# Substitutions in a minibinder against arsenate reductase

The starting design was a helical minibinder of 90 residues, set against an arsenate reductase from Alphaproteobacteria. All structures and binding outcomes here were predicted by computer modelling, and none was measured experimentally.

Target sequence: MILYGIKTCDTCRKALKALAAAGHKVRFHDVRAVPLGPDDRSRLIEALGDAIVNRASATWRGLPPEARTGTTDALIAAHPTLMKRPVIDTGRAIHLGWGADVQAALLQ

Starting binder: GELIFNVKEIMDLVFNVVRDHEGARKELKKVEKEYGEGISLEQAMELRRKVMKIAIKHEVDTLEVAEVFDVMEKLAKEAVEAAEAKKANQ

Computed backbone of the complex, before any changes:
């Protein structure tokens, strides 16, 4: 199980704690420290589509209009902080966020 | 001209960073109420200091919070530059 996020993100810390308490062995991947490689981006984007992009972020607000027309892959490659977090890859499924549905799926 | 900052826009971006942290959100809402809708650079620097203090206290991502203020300053400068360019063409 891999959790993609940012180490200082509050939701990522909560998810890591809950997953560990439930007995999962979770590898944490800090996308700000170690940018996603092309294979990881492709796999996550295939599963999640454009939903992976945080259009409410300061990073998005600061982009010029022409930069916002890039592909999801190009946006995430150039700007890791645009990625919504956490993204949790169980090996069988890829989950976006830490909502009740994700918690129900992973904490039982 | 003079740099003017939209407090609601700044704080909406800050609230996105701390969206899952109720303690930080409560304190930040109180800070937001201290300001009008448009503020000067001096007031924006004061707001930044108060927001950063709260972010540190609650152990939220201070780099991402600081980015909000960096982006908003950049956009304010671009708006002034664009307005001055239009005056020069008239």
């Amino acid at each position: 199980m891999i959790l993609y996020g940012i180490k200082t993100c509050d939701t990522c810390r909560k998810a890591l704690k809950a997953l560990a308490a439930a007995g999962h062995k979770v590898r944490f991947h800090d996308v700000r420290a170690v940018p996603l490689g092309p294979d990881d981006r492709s796999r996550l984007i295939e599963a999640l589509g454009d939903a992976i992009v945080n259009r409410a972020s300061a990073t998005w607000r600061g982009l010029p209009p022409e930069a916002r027309t890039g592909t999801t892959d190009a946006l995430i490659a150039a700007h890791p902080t645009l990625m919504k977090r956490p993204v949790i890859d169980t090996g069988r499924a890829i989950h976006l966020g830490w909502g009740a549905d994700v918690q129900a799926a992973l904490l039982q | 001209g003079e740099l003017i900052f939209n407090v609601k826009e700044i704080m909406d971006l800050v609230f996105n960073v701390v969206r899952d942290h109720e303690g930080a959100r409560k304190e930040l809402k109180k800070v937001e109420k201290e300001y009008g809708e448009g503020i000067s650079l001096e007031q924006a620097m004061e707001l930044r200091r108060k927001v950063m203090k709260i972010a540190i206290k609650h152990e939220v991502d201070t780099l991402e919070v600081a980015e909000v203020f960096d982006v908003m300053e950049k956009l304010a400068k671009e708006a002034v530059e664009a307005a001055e360019a239009k005056k020069a063409n008239q």

The binder faced the target with helices 1 and 4 and nearby loops. Its nonpolar side chains rested on target Ala58 and Arg61, while acidic ones paired with target Arg32, Arg61 and Arg85. The loops reached the target stretch from Thr8 to Lys14.

Each trial altered the best design so far, called the template, and was compared with it. Residues belong to the binder unless marked as the target's.

## Trial 1: E9D/E64R/L75V

Glu9 formed a salt bridge with target Arg61, which Leu75 also touched, and Glu64 paired with target Arg85. The variant was predicted to bind far more weakly and was discarded. It had no reliable placement on the target. Arg64 probably brought like charges together, while the shorter Asp9 and Val75 may have lacked reach.

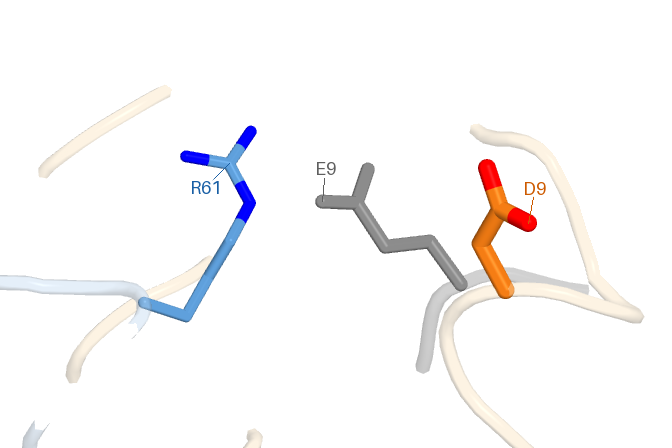
E9D overlaid on the template's pose near target Arg61, with the old side chain gray, the new one orange and the target residue blue. Only one of the repeated predictions is pictured each time, with dashes for its possible hydrogen bonds; some don't hold up in repeat predictions, and the text doesn't count them.

## Trial 2: K53A/V68A/K87R

Val68 in helix 4 rested against target Ala58, while Lys53 and Lys87 had no lasting target contact. Predicted binding was tighter, and this became the template. Ala68 only grazed target Ala58, but Glu67 now settled against that residue. Ala53 and Arg87 remained outside the interface. A smaller residue at 68 may have let the helix sit better, although it was never tested alone.

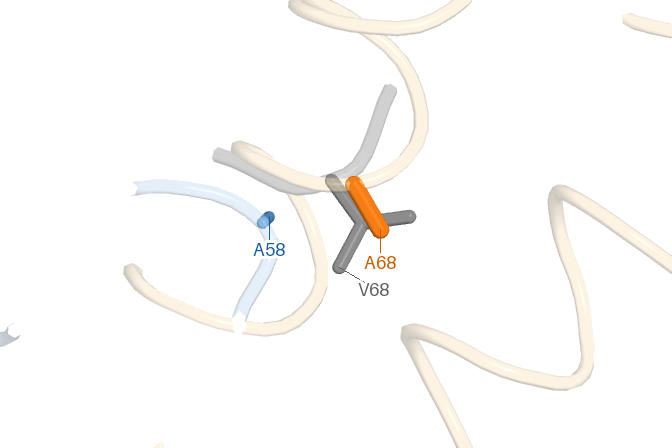
V68A beside target Ala58.

## Trial 3: N16E/R19Q

Asn16 in helix 1 hydrogen-bonded to target Asn54 and lay against target Ala56. The loop residue Arg19 brushed target Asn54 and Arg85. This design was predicted to bind more tightly, so both substitutions were kept. Glu16 preserved the asparagine's contacts, and Gln19 lightly touched target Thr11. Leu13 lost its contact with target Arg61, and Asp20 its hydrogen bond to target Thr11. The contacts do not explain the gain, but a more negative binder plausibly suited this arginine-rich surface.

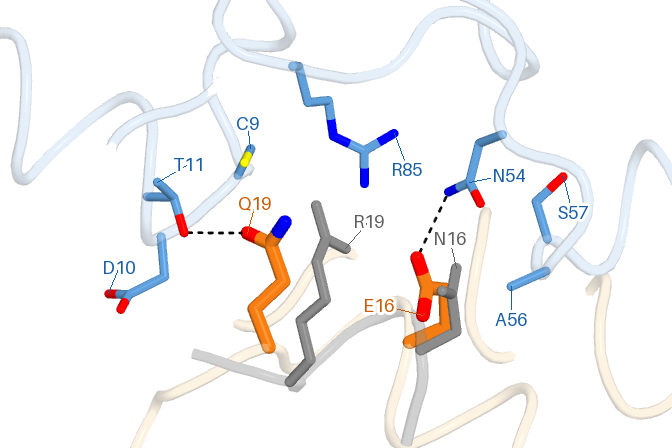
N16E/R19Q with target Thr11, Asn54, Ala56 and Arg85.

## Trial 4: E16R/D20N

Glu16 engaged target Asn54 and Ala56, and Asp20 skimmed target Asp10 and Lys14. Predicted binding fell sharply, and the template stood. No dependable complex emerged. Removing two acids and adding an arginine probably worked against the target's positive charge.

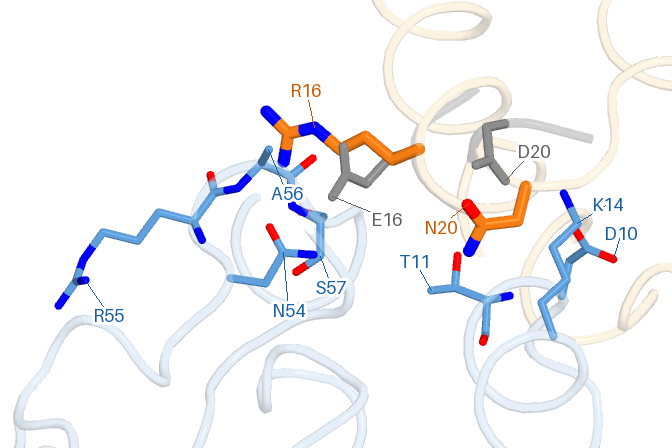
E16R/D20N overlaid on the template's pose, near target Asp10, Lys14, Asn54 and Ala56.

## Trial 5: E16K/A68F/L75A

Glu16 hydrogen-bonded to target Asn54, Ala68 grazed target Ala58, and Leu75 leaned on target Arg61. The variant was rejected, being predicted to bind much more weakly. Its position was uncertain. Charge reversal at 16, crowding at 68 and lost nonpolar surface at 75 could each have contributed.

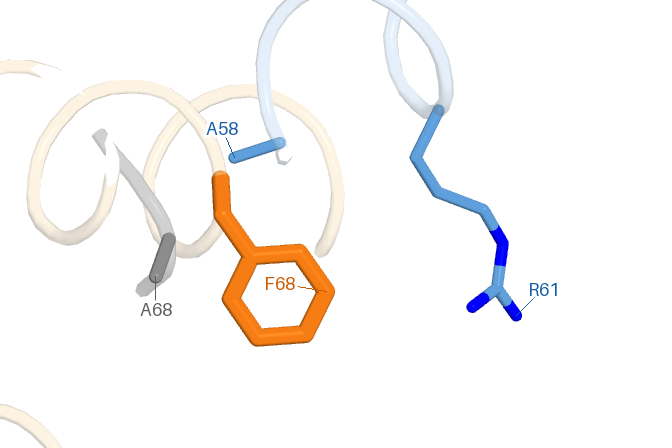
A68F overlaid on the template's pose, beside target Ala58 and Arg61.

## Trial 6: Q19N/D20Q/E64Y

Gln19 and Asp20 lightly touched the target helix carrying Asp10, Thr11 and Lys14, while Glu64 paired with target Arg85. The prediction was for far weaker binding, so nothing was kept. The binder could not be placed with confidence. Neutral tyrosine cannot replace a salt bridge, which is one likely cause, though Asp20 also lost its charge.

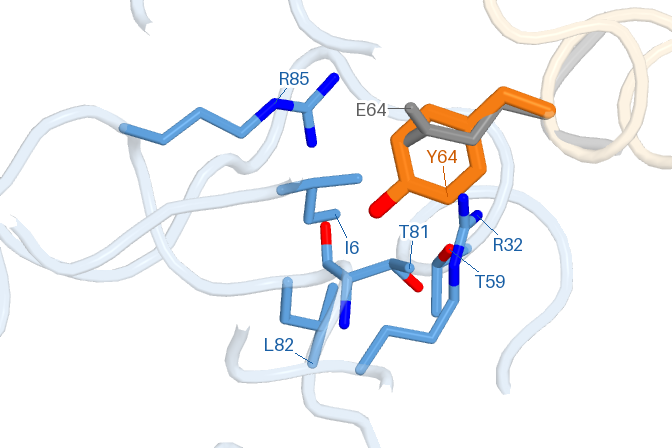
E64Y overlaid on the template's pose, among target Arg32, Thr59, Thr81 and Arg85.

## Trial 7: E9L/E67K

Glu9 paired with target Arg61. Glu67 lay against target Ala58 and Thr59, hydrogen-bonding to the latter. Modelled binding was much weaker, leaving the template unchanged. No convincing arrangement was found. Leucine cannot pair with a charge, and lysine cannot accept a hydrogen bond as glutamate does, so both polar links were probably at risk.

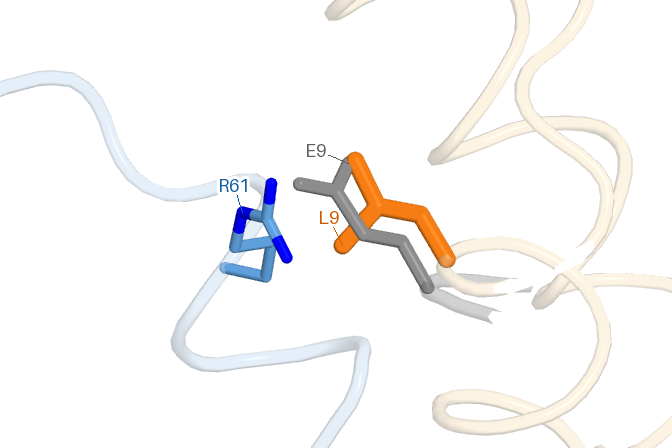
E9L overlaid on the template's pose, next to target Arg61.

## Trial 8: E16S/Q19Y/V71M

Glu16 contacted target Asn54 and Ala56, Gln19 brushed target Thr11, and Val71 sat against target Ala58, Arg61 and Gly62. This combination was predicted to bind far more weakly and was dropped. Its contacts could not be assigned. Serine may have lacked the reach or charge of glutamate, and methionine may have overfilled the space at 71.

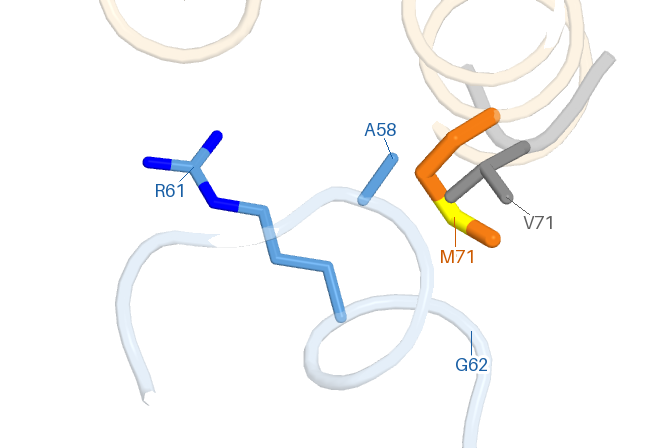
V71M with target Ala58, Arg61 and Gly62.

## Trial 9: D20E/E67L/M72E

Asp20 skimmed target Asp10 and Lys14, Glu67 engaged target Ala58 and Thr59, and Met72 just reached target Arg61. Predicted binding weakened, and the template was retained. Glu20 kept the same light contacts. Leu67 still touched target Ala58 but lost target Thr59, including the hydrogen bond. Glu72 and Glu64 gained salt bridges to target Arg61 and Arg32 respectively, and Leu13 regained target Arg61. These additions apparently did not offset the costs, perhaps chiefly the lost hydrogen bond.

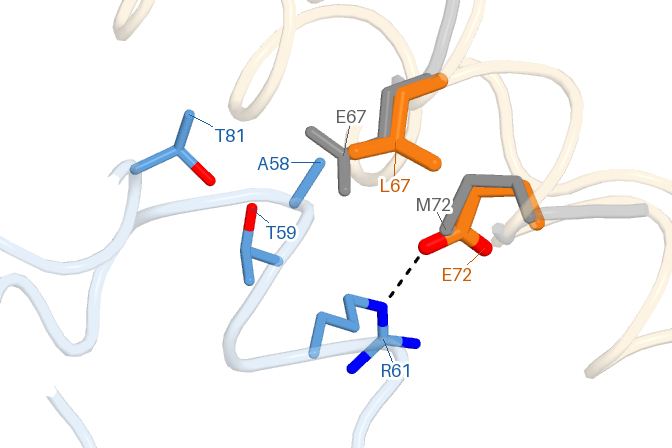
E67L/M72E near target Ala58, Thr59, Arg61 and Thr81.

## Trial 10: L63M/L75F

In helix 4, Leu63 grazed target Arg32 and Leu75 rested on target Arg61. The variant was predicted to bind more weakly and was set aside. Met63 and Phe75 made the same contacts as the leucines, so the contacts offer no explanation.

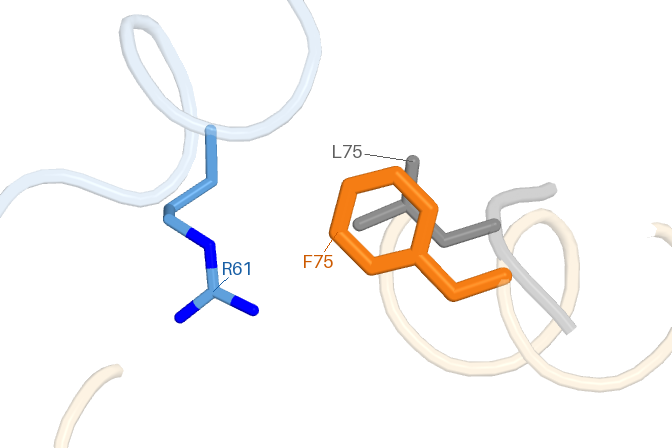
L75F beside target Arg61.

## Trial 11: E59D/K74I/L75A

The loop residue Glu59 shared a backbone hydrogen bond with target Arg13. Lys74 hydrogen-bonded to the backbone of target Gly62, and Leu75 touched target Arg61. A large drop in predicted binding ruled this set out. The binding geometry was unresolved. Isoleucine has no side-chain donor and alanine offers little surface, so this part of helix 4 may have lost its hold.

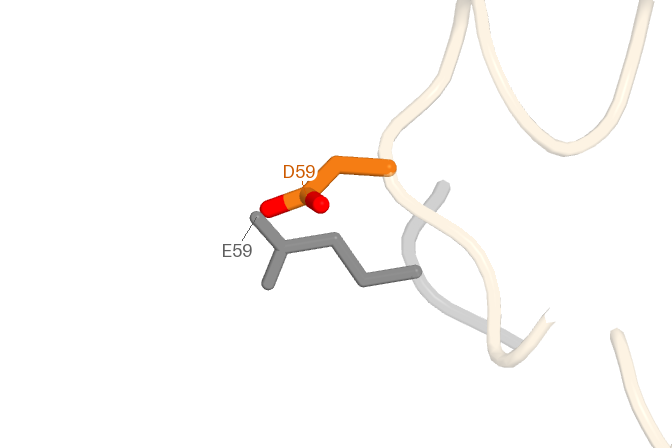
E59D, with no target residue near enough to be drawn.

## Trial 12: E16S/D20E/V71Y

Glu16 met target Asn54 and Ala56, Asp20 brushed target Asp10 and Lys14, and Val71 fitted against target Ala58, Arg61 and Gly62. The design was predicted to bind much more weakly and was not adopted. It lacked a trustworthy pose. As in trial 8, serine at 16 came with a larger residue at 71, so crowding was plausible but could not be separated from the loss of Glu16.

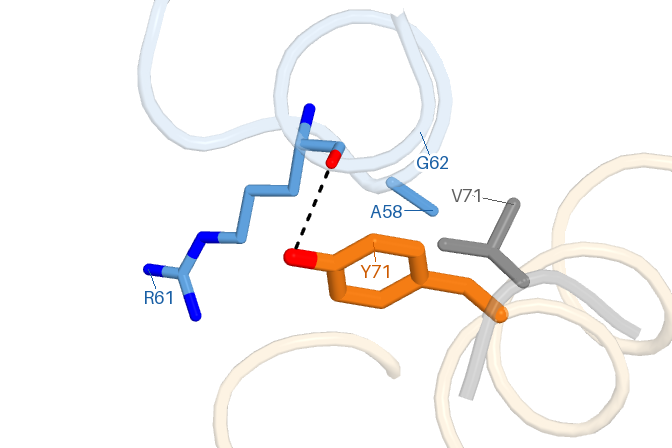
V71Y with target Ala58, Arg61 and Gly62.

## Trial 13: D61Q/E64Y/E67Q

Asp61 hydrogen-bonded to target Thr8 and paired with target Arg32. Glu64 paired with target Arg85, and Glu67 hydrogen-bonded to target Thr59. Computed binding was far weaker, and the template stayed. No clear interface was predicted. Glutamine and tyrosine can form hydrogen bonds, but neutralizing this acidic cluster probably removed much of the attraction to the target's arginines.

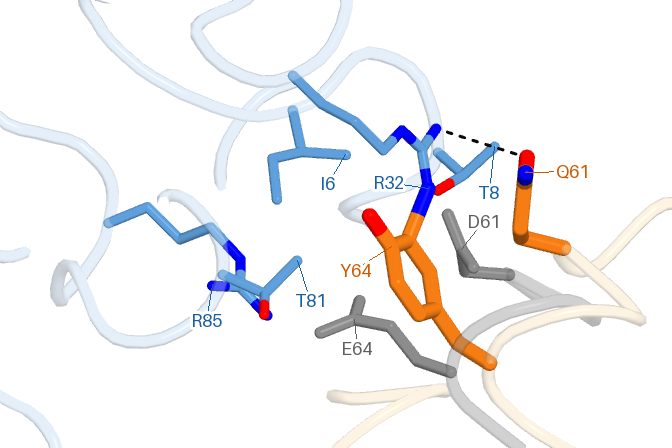
D61Q/E64Y near target Thr8, Arg32 and Arg85.

## Trial 14: K33E/V51I

Neither Lys33 in helix 2 nor Val51 in helix 3 touched the target consistently. The variant was predicted to bind far more weakly and was discarded. The new residues also lay outside the interface, so contacts cannot account for the result. An effect on the binder's own fold is one possibility.

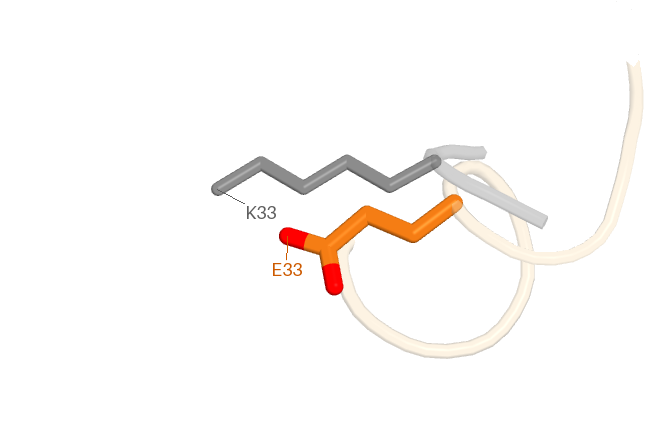
K33E, with no target residue within drawing distance.

## Trial 15: L13Y/L63Y

Leu13 in helix 1 lay on target Ala58, and Leu63 lightly touched target Arg32. Much weaker binding was predicted, and neither tyrosine was kept. The binder's placement was doubtful. A bulky ring at 13 may have held helix 1 away from the target, although Tyr63 could also have interfered.

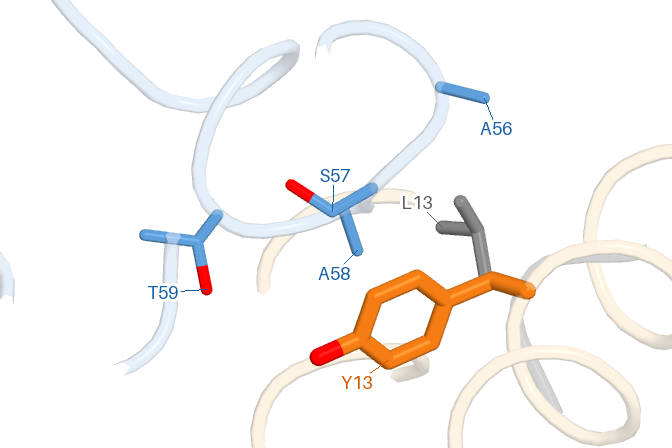
L13Y alongside target Ala56, Ser57, Ala58 and Thr59.

## Trial 16: H21N/V60S/L63Q

In the loops, His21 rested on target Asp10 and Val60 had no lasting target contact. Leu63 grazed target Arg32. This variant was predicted to bind more tightly and became the template. Asn21 stayed on target Asp10, Ser60 brushed target Thr8 and Arg13, and Gln63 made fuller contact with target Arg32. Asp20 also recovered its hydrogen bond to target Thr11. Neutral polar side chains may have suited these charged surroundings, but the gain belonged to the set as a whole.

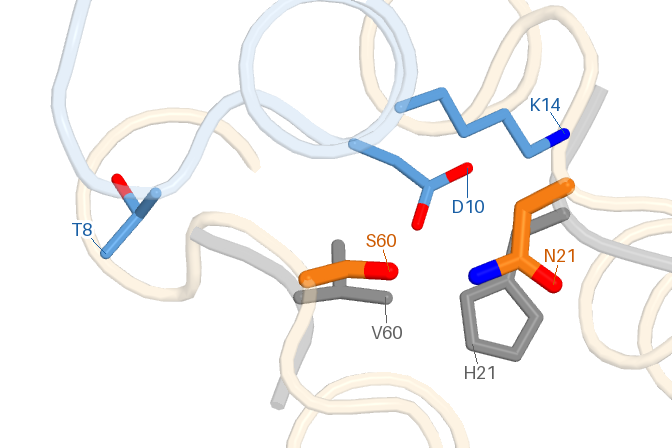
H21N/V60S with target Thr8, Asp10 and Lys14.

## Trial 17: Q63I/A68V/V71L

Gln63 lay against target Arg32, Ala68 skimmed target Ala58, and Val71 touched target Arg61 and Gly62. Predicted binding weakened greatly, so the template held. Ile63 and Val68 only grazed their partners, while Leu71 added contact with target Ala58. Glu67 lost that same partner and its hydrogen bond to target Thr59, and Lys74 lost its bond to target Gly62. Extra bulk at 68 and 71 may have shifted helix 4 enough to break these polar links.

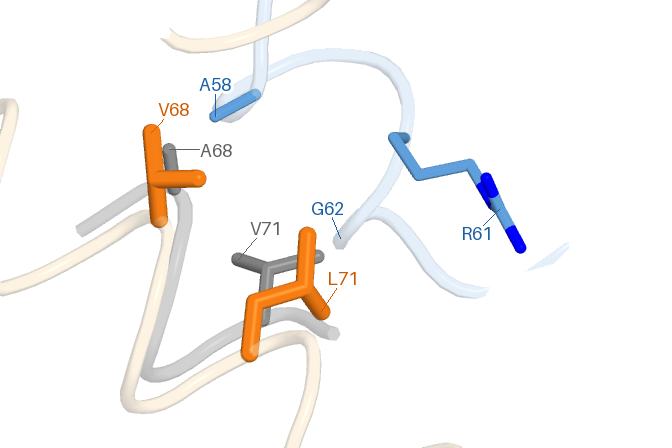
A68V/V71L near target Ala58, Arg61 and Gly62.

## Trial 18: D61Q/V71N

Asp61 engaged target Thr8 and Arg32, and Val71 rested on target Arg61 and Gly62. The design was predicted to bind far more weakly and was rejected. No reliable complex was obtained. Losing the charge at 61, placing a polar amide at a nonpolar contact, or both could explain this.

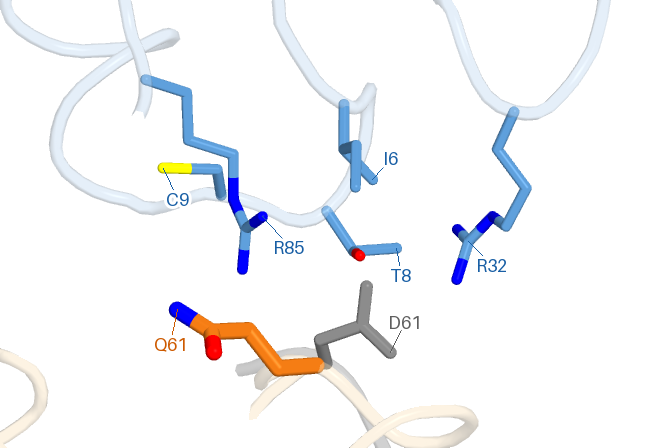
D61Q among target Thr8, Arg32 and Arg85.

## The resulting design

The best design came from trial 16 and carried N16E/R19Q/H21N/K53A/V60S/L63Q/V68A/K87R. It was predicted to bind far more tightly than the start, with a confidently modelled interface.

Final binder: GELIFNVKEIMDLVFEVVQDNEGARKELKKVEKEYGEGISLEQAMELRRKVMAIAIKHESDTQEVAEAFDVMEKLAKEAVEAAEAKRANQ

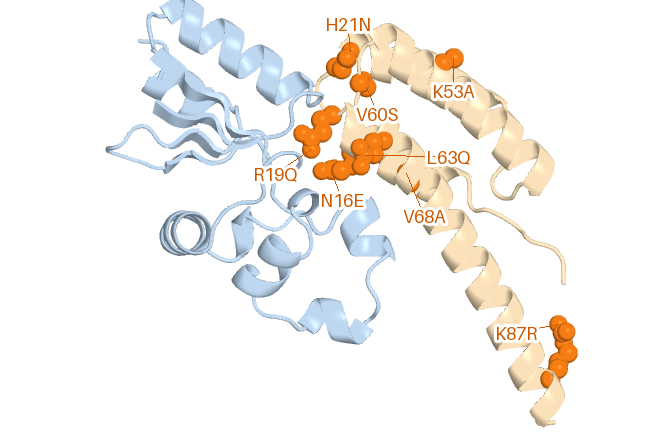
The final complex, with the target pale blue, the binder pale orange and side chains that differ from the start as orange spheres.

## What this target wants from a binder

The predictions favored an acidic face opposite the target's basic residues. In the final design, Glu9 paired with target Arg61, Asp20 with target Lys14, Asp61 with target Arg32, and Glu64 with target Arg85. Hydrogen bonds joined Glu16, Asp20, Asp61 and Glu67 to target Asn54, Thr11, Thr8 and Thr59 respectively. Lys74 supplied a donor for the backbone of target Gly62.

Around target Ala58, Arg61 and Gly62, the predictions favored modest aliphatic side chains: leucine at 13 and 75, alanine at 68 and valine at 71. Neutral polar residues suited 19, 21, 60 and 63.

Because substitutions always came in groups, these preferences are inferences. The predictions argued against removing or reversing the interface's negative charges, adding aromatic rings to the binding face, shortening Leu75, and enlarging the residues at 68 and 71.